Scientist: Our starting design is a nanobody against a STAS/SEC14 domain-containing protein from Thermodesulfobacteriota.

Target: MDNPRIEWIRKEGRRCLQFIFHGKFTETDARTAVEEWRQIIAAAPEEQIILIWNCLEMNDYDQQARTLWQNACKEMKNRIEVIWVITNSILIRMGASVISVFTSLKIKVVGSEKEIRI

Starting binder: QVQLVESGGGLVQPGGSLRLSCAASGSTRFVILRGWYRQAPGKQRELVAHITSFGIPDYADSVKGRFTISRDNAKNTVYLQMNSLKPEDTAVYYCNELYAEEENGVITFDVQYESWGQGTQVTVSS

This is the structural model for those sequences.
């Protein structure tokens, strides 16, 4: 089972790219997922994209995975409008804060999908 | 409001050491990161070192191995130990902090949510 699973969804008339994480996000997971993410972005229109990182079932990550994910965010920064993170985990929230600092991307954290505002 | 006050700057010979301090007062918000930036005359402000609220440091390549960032949470103070100083380290050193905003259950991380100190001059002169 891919981690994360990456899929297009619609919210309030906008296309969003959703990443559904589960369990522990490992370096191997990150390497595979970053390549898929690159291909999806390359195939999409050049407009900026709202990202949703659904982390409700995510409970851990290794530091190499966070670093790879951070680098991918930096690489594709010009294609990202905003990132929504869905989590109730202090650990995941802190990972997002580190990514925001090092990429200068705006990241918004909510406890449930219905709190996202587009 | 949050005030950041730097101290410890001065004049030092090449190879010398200085320790900068950044004390924060009046903060009522969630600090994510504190750091040091520097700006030499005619140059852009550049990152020197960061430290997260969990104590994870990061350094610019130009200072790695010579500078050490640390913190004292009880004093709400961040330090920059600068060893083996070189003339190219001459700059005004600025402390900053990045914080999260929370509104209606939404926590926002944005690098524009920042506070800066007034700066302290470090001069390394042979």
């Amino acid at each position: 089972m891919d981690n994360p699973r990456i899929e297009w969804i619609r919210k309030e008339g906008r296309r969003c790219l959703q990443f559904i994480f589960h369990g522990k996000f490992t370096e191997t997971d990150a390497r595979t997922a970053v390549e898929e993410w690159r291909q999806i972005i390359a195939a999409a229109p050049e407009e900026q994209i709202i990202l949703i990182w659904n982390c409700l079932e995510m409970n851990d990550y290794d530091q190499q995975a966070r670093t790879l994910w951070q680098n991918a965010c930096k690489e594709m920064k010009n294609r990202i409008e905003v990132i929504w993170v869905i989590t109730n985990s202090i650990l995941i929230r802190m990972g997002a804060s580190v990514i925001s600092v090092f990429t200068s991307l705006k990241i918004k954290v909510v406890g449930s999908e219905k709190e996202i505002r587009i | 409001q949050v005030q950041l006050v730097e101290s410890g700057g001065g004049l030092v010979q090449p190879g010398g050491s200085l320790r900068l301090s950044c004390a924060a007062s009046g903060s009522t918000r969630f600090v994510i990161l504190r750091g040091w930036y520097r700006q030499a005359p005619g140059k852009q402000r550049e990152l020197v070192a960061h430290i997260t609220s969990f104590g994870i440091p990061d350094y610019a390549d130009s200072v790695k191995g010579r500078f050490t960032i640390s913190r004292d949470n009880a004093k709400n103070t961040v330090y920059l130990q600068m060893n083996s100083l070189k003339p190219e380290d001459t700059a005004v050193y600025y402390c900053n902090e990045l914080y999260a905003e929370e509104e209606n259950g939404v926590i926002t991380f944005d690098v524009q949510y920042e506070s800066w100190g007034q700066g302290t001059q470090v001069t390394v002169s042979s």

How does it sit, numbering each chain sequentially rather than by antibody convention?

Colleague: All structures and outcomes here are computed, with no experimental check. In CDR3, binder I107 and F109 form backbone hydrogen bonds with target strand residues V109 and I107, and binder D110 makes a salt bridge with target K106. On the target's helical surface, S97 meets binder I32, M94 meets binder F54, and V101 meets binder L33, L98 and V111.

Scientist: What comes of changing the binder's D to L at position 58 and D to Y at position 110?

Colleague: Predicted binding is greatly reduced. D58 in CDR2 has no stable contact, while tyrosine cannot keep D110's salt bridge. The variant cannot be placed reliably, and this step does not separate the changes.

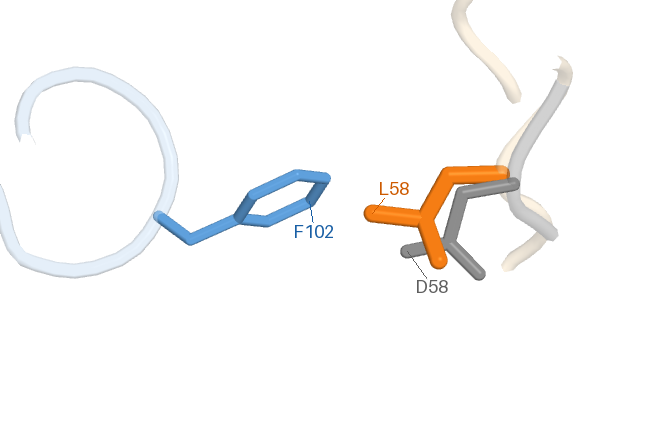
D to L at position 58 is overlaid on the earlier pose near target F102, with the old side chain gray, the new orange and target residues blue. Each close-up shows one of several predicted models, with close polar atoms joined by dashes; the text follows the consensus of the predictions, so the two can differ.

Scientist: And T to Y at position 108?

Colleague: That is computed to be strongly unfavorable. This CDR3 threonine lies against target K106 and K108, and tyrosine leaves no dependable pose. A bulky ring may disturb the strand pairing on either side.

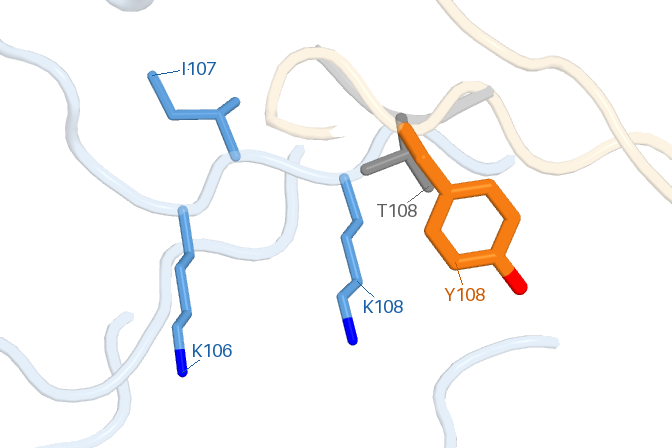
T to Y at position 108 appears with target K106, I107 and K108.

Scientist: What about D to E at position 110?

Colleague: Predicted binding is sharply reduced, and placement becomes uncertain. Glutamate keeps the charge but adds a carbon, so the fit beside target K106 may depend on length.

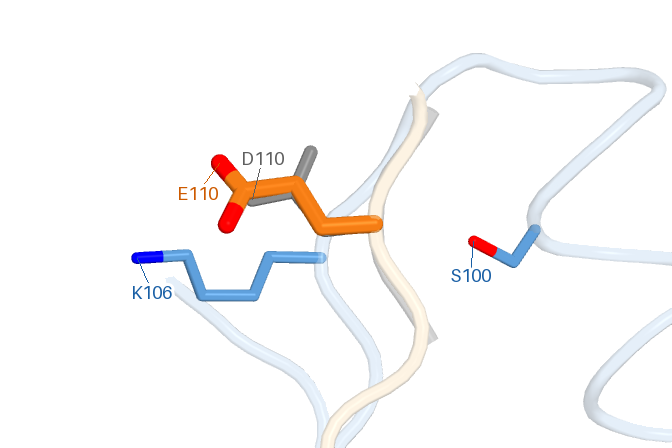
D to E at position 110 appears with target S100 and K106.

Scientist: F to H at position 109?

Colleague: It is computed to be very unfavorable. The phenylalanine nestles among target R93, A96, S97, I107 and V109, whereas histidine yields no trustworthy pose. A smaller, polar ring probably suits this largely nonpolar pocket poorly.

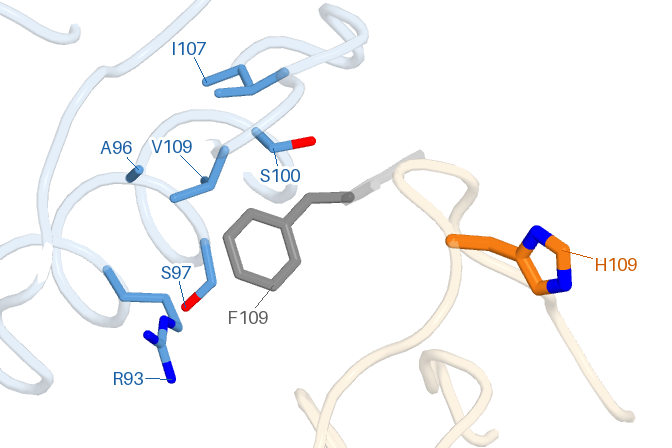
F to H at position 109 is overlaid on the earlier pose among target R93, A96, S97, S100, I107 and V109.

Scientist: How does L to R at position 98 fare?

Colleague: Predicted binding is improved, making this the current lead. Both side chains touch target V101 from CDR3, so the contacts do not explain the gain.

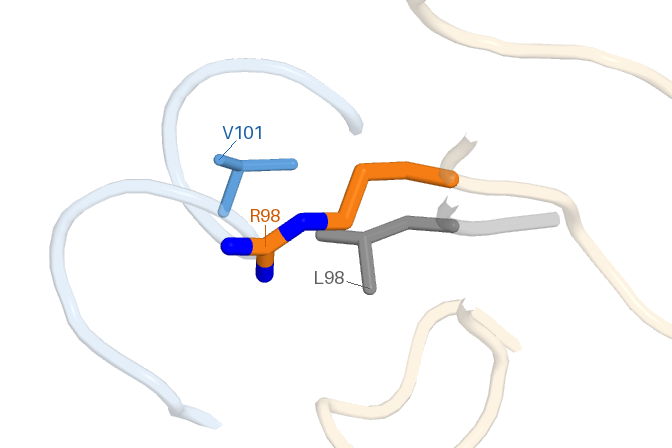
L to R at position 98 is shown beside target V101.

Scientist: I to P at position 56?

Colleague: Predicted binding is essentially unchanged, so isoleucine stays. Neither residue at this CDR2 position holds a consistent target contact.

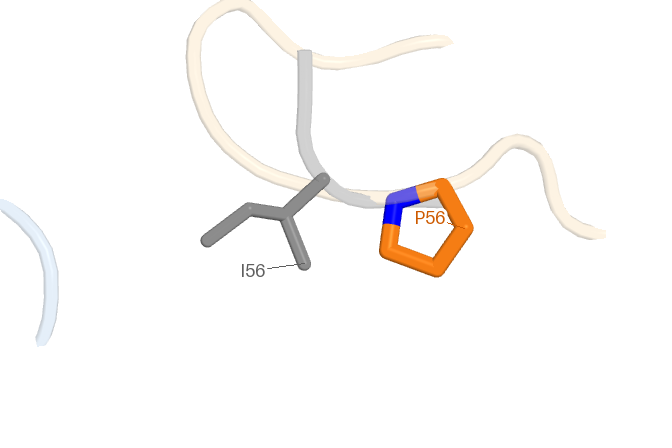
I to P at position 56 is shown with no target residue near enough to draw.

Scientist: What about P to I at position 57 with D to N at position 58?

Colleague: The pair is computed to be favorable, and both join the current lead. Position 57 still has no stable contact, and 58 grazes target F102 before and after. Freeing the CDR2 backbone or removing a charge near that ring might help, but neither change can be credited alone.

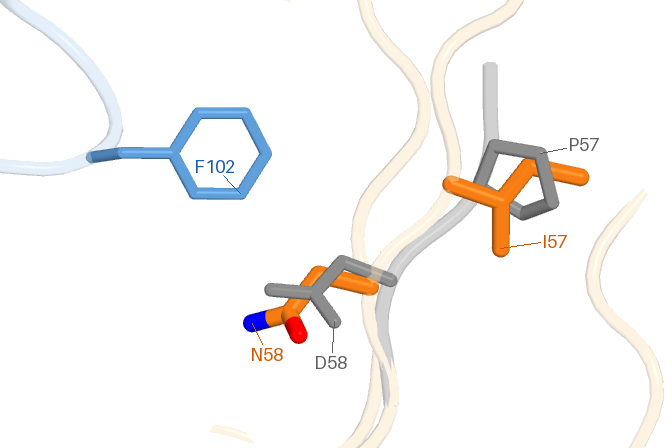
P to I at position 57 and D to N at position 58 appear near target F102, with the old binder overlaid on the new pose.

Scientist: L to A at position 33?

Colleague: Predicted binding is greatly improved, and alanine is kept. This CDR1 position still touches target V101, which now also meets binder I32 and H50, while binder T52 reaches target V98. The smaller side chain seems to let its neighbors settle against the helix.

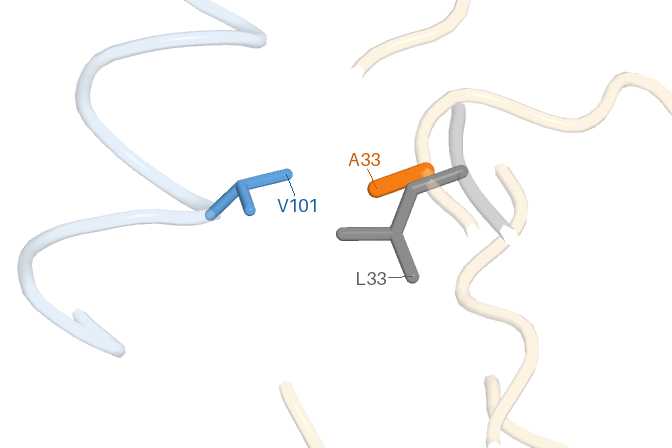
L to A at position 33 is shown beside target V101.

Scientist: And R to A at position 98?

Colleague: This step is computed to be strongly unfavorable. In the current lead, arginine hydrogen-bonds to target S100, while alanine only brushes target V101. Binder I32 loses target S97, binder T108 loses its hydrogen bond to target K108, and binder F109 trades packing against target S100 for a backbone hydrogen bond. Arginine's reach may help seat the wider interface.

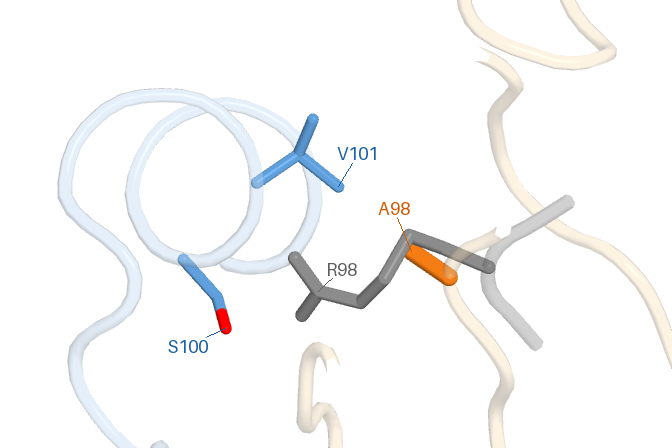
R to A at position 98 appears with target S100 and V101.

Scientist: G to I at position 105?

Colleague: Predicted binding is greatly reduced. The glycine only skims target V109 and V110, yet isoleucine leaves the pose uncertain. CDR3 may need a backbone turn here that a branched residue resists.

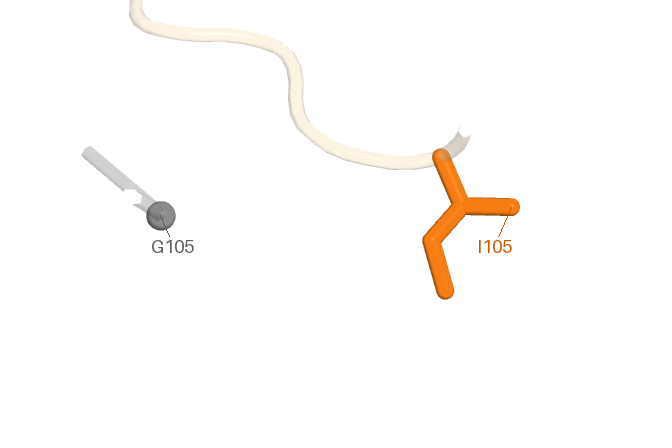
G to I at position 105 is overlaid on the earlier pose, with no target residue near enough to draw.

Scientist: What does T to P at position 108 do?

Colleague: It is computed to be highly unfavorable. Threonine rests against target K108 and hydrogen-bonds to it, while proline gives no reliable placement. Proline lacks the hydroxyl and may distort the paired strand.

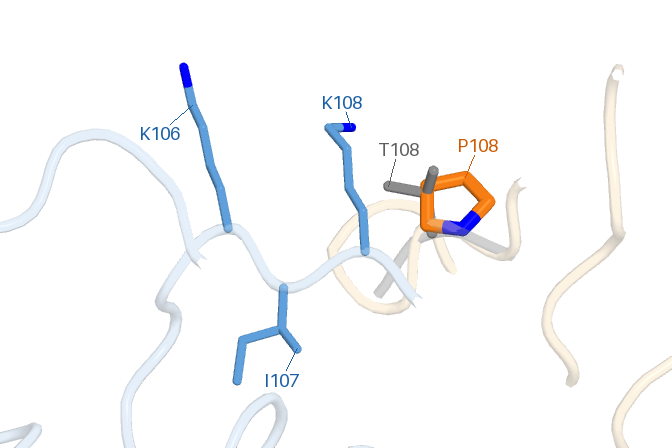
T to P at position 108 appears with target K106, I107 and K108.

Scientist: And T to R at position 108?

Colleague: Predicted binding is again sharply reduced, with no dependable pose. The target's lysines could repel arginine, but tyrosine and proline also fare badly, suggesting that threonine's small, branched, hydroxyl-bearing shape is what matters.

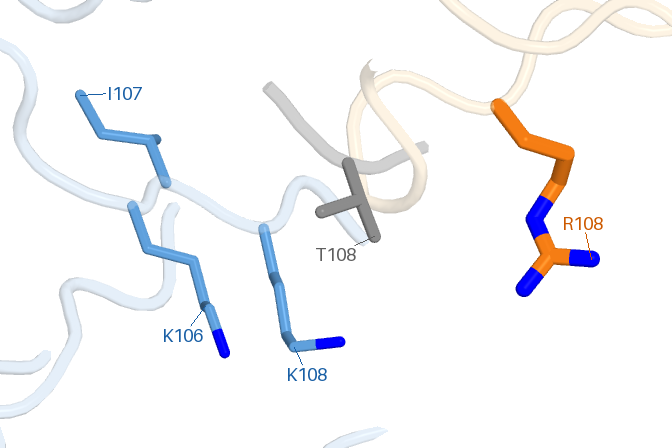
T to R at position 108 is overlaid on the earlier pose beside target K106, I107 and K108.

Scientist: What about I to P at position 56, now in the current lead?

Colleague: Predicted binding is improved, and proline is carried forward. Isoleucine by now touches target V98 and F102. Proline keeps both and adds target R66, while binder T52 gains target V101. This once neutral change probably matters now because that part of CDR2 lies against the target.

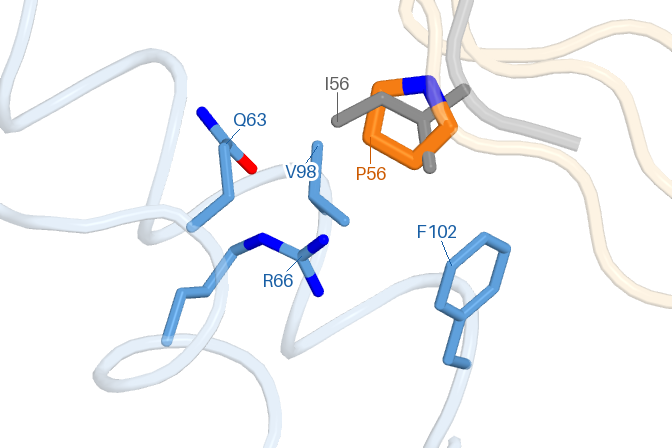
I to P at position 56 appears with target Q63, R66, V98 and F102.

Scientist: I to N at position 57 with R to W at position 98?

Colleague: Together they are computed to be very unfavorable. Position 57 loses its light touch on target F102, and 98 its faint contacts with target S100 and V101. Binder T52 also parts from target V101, and binder P56 from target V98. Either change could be unseating CDR2.

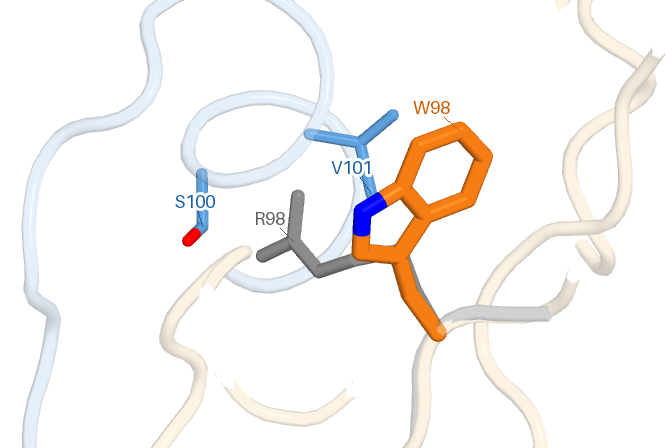
R to W at position 98 appears with target S100 and V101.

Scientist: H to V at position 50?

Colleague: Predicted binding is about unchanged, so histidine stays. This CDR2 position switches from target V101 to F102, while binder R98 settles against target V101, perhaps an even trade.

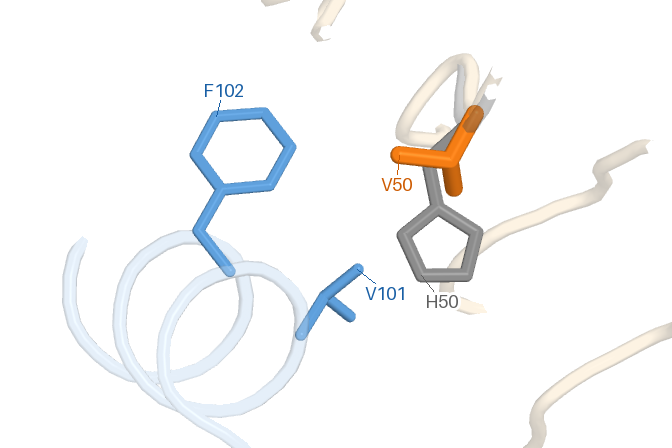
H to V at position 50 appears with target V101 and F102.

Scientist: And D to Y at position 110 by itself?

Colleague: Predicted binding is reduced, so aspartate stays. Tyrosine still lies against target K106 but loses the salt bridge. A new hydrogen bond from binder R98 to the backbone of target V101 apparently does not compensate.

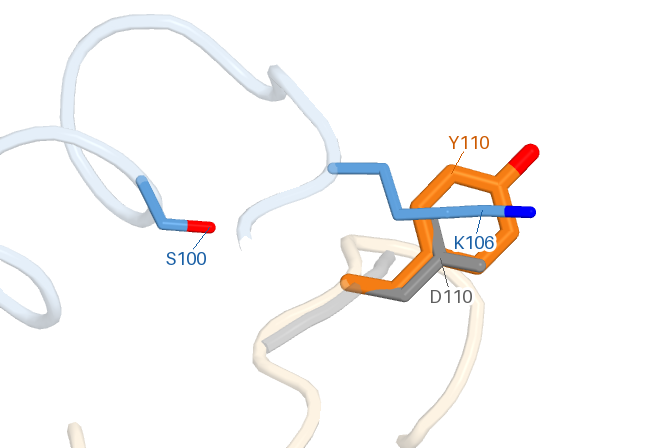
D to Y at position 110 appears with target S100 and K106.

Scientist: Which design comes out best overall?

Colleague: The current lead, carrying A33, P56, I57, N58 and R98. Its predicted binding is greatly improved over the start, and its interface is modelled with confidence.

Final binder: QVQLVESGGGLVQPGGSLRLSCAASGSTRFVIARGWYRQAPGKQRELVAHITSFGPINYADSVKGRFTISRDNAKNTVYLQMNSLKPEDTAVYYCNERYAEEENGVITFDVQYESWGQGTQVTVSS

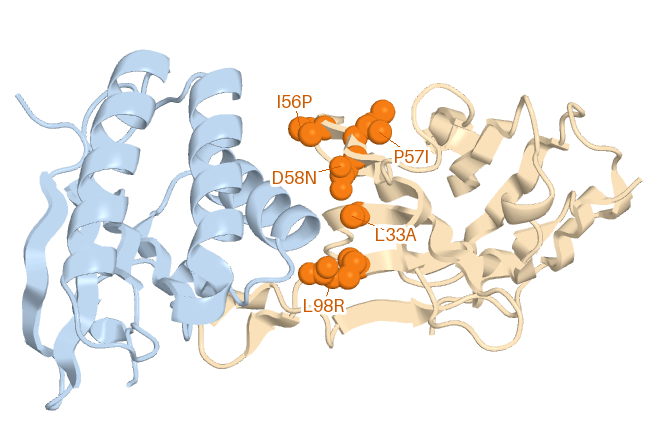
The final complex shows the target in pale blue, the binder in pale orange and side chains that differ from the start as orange spheres.

Scientist: So what does this target want from a binder?

Colleague: The predictions favor a CDR3 that pairs with the target strand through binder I107 and F109, with that phenylalanine in the nonpolar pocket. Around it they favor glycine at 105, threonine at 108 and a short, acidic aspartate at 110 facing target K106. Bulk at 105 or 108, proline at 108, a polar ring at 109, and a longer or uncharged residue at 110 look best avoided.

Along the target helix, from V98 to F102, they favor close packing: a small alanine at binder 33, proline at 56 once CDR2 makes contact, and a long, polar arginine at 98 over leucine or alanine. Binder I57 and N58 are supported only as a pair, while position 50 accepts histidine or valine.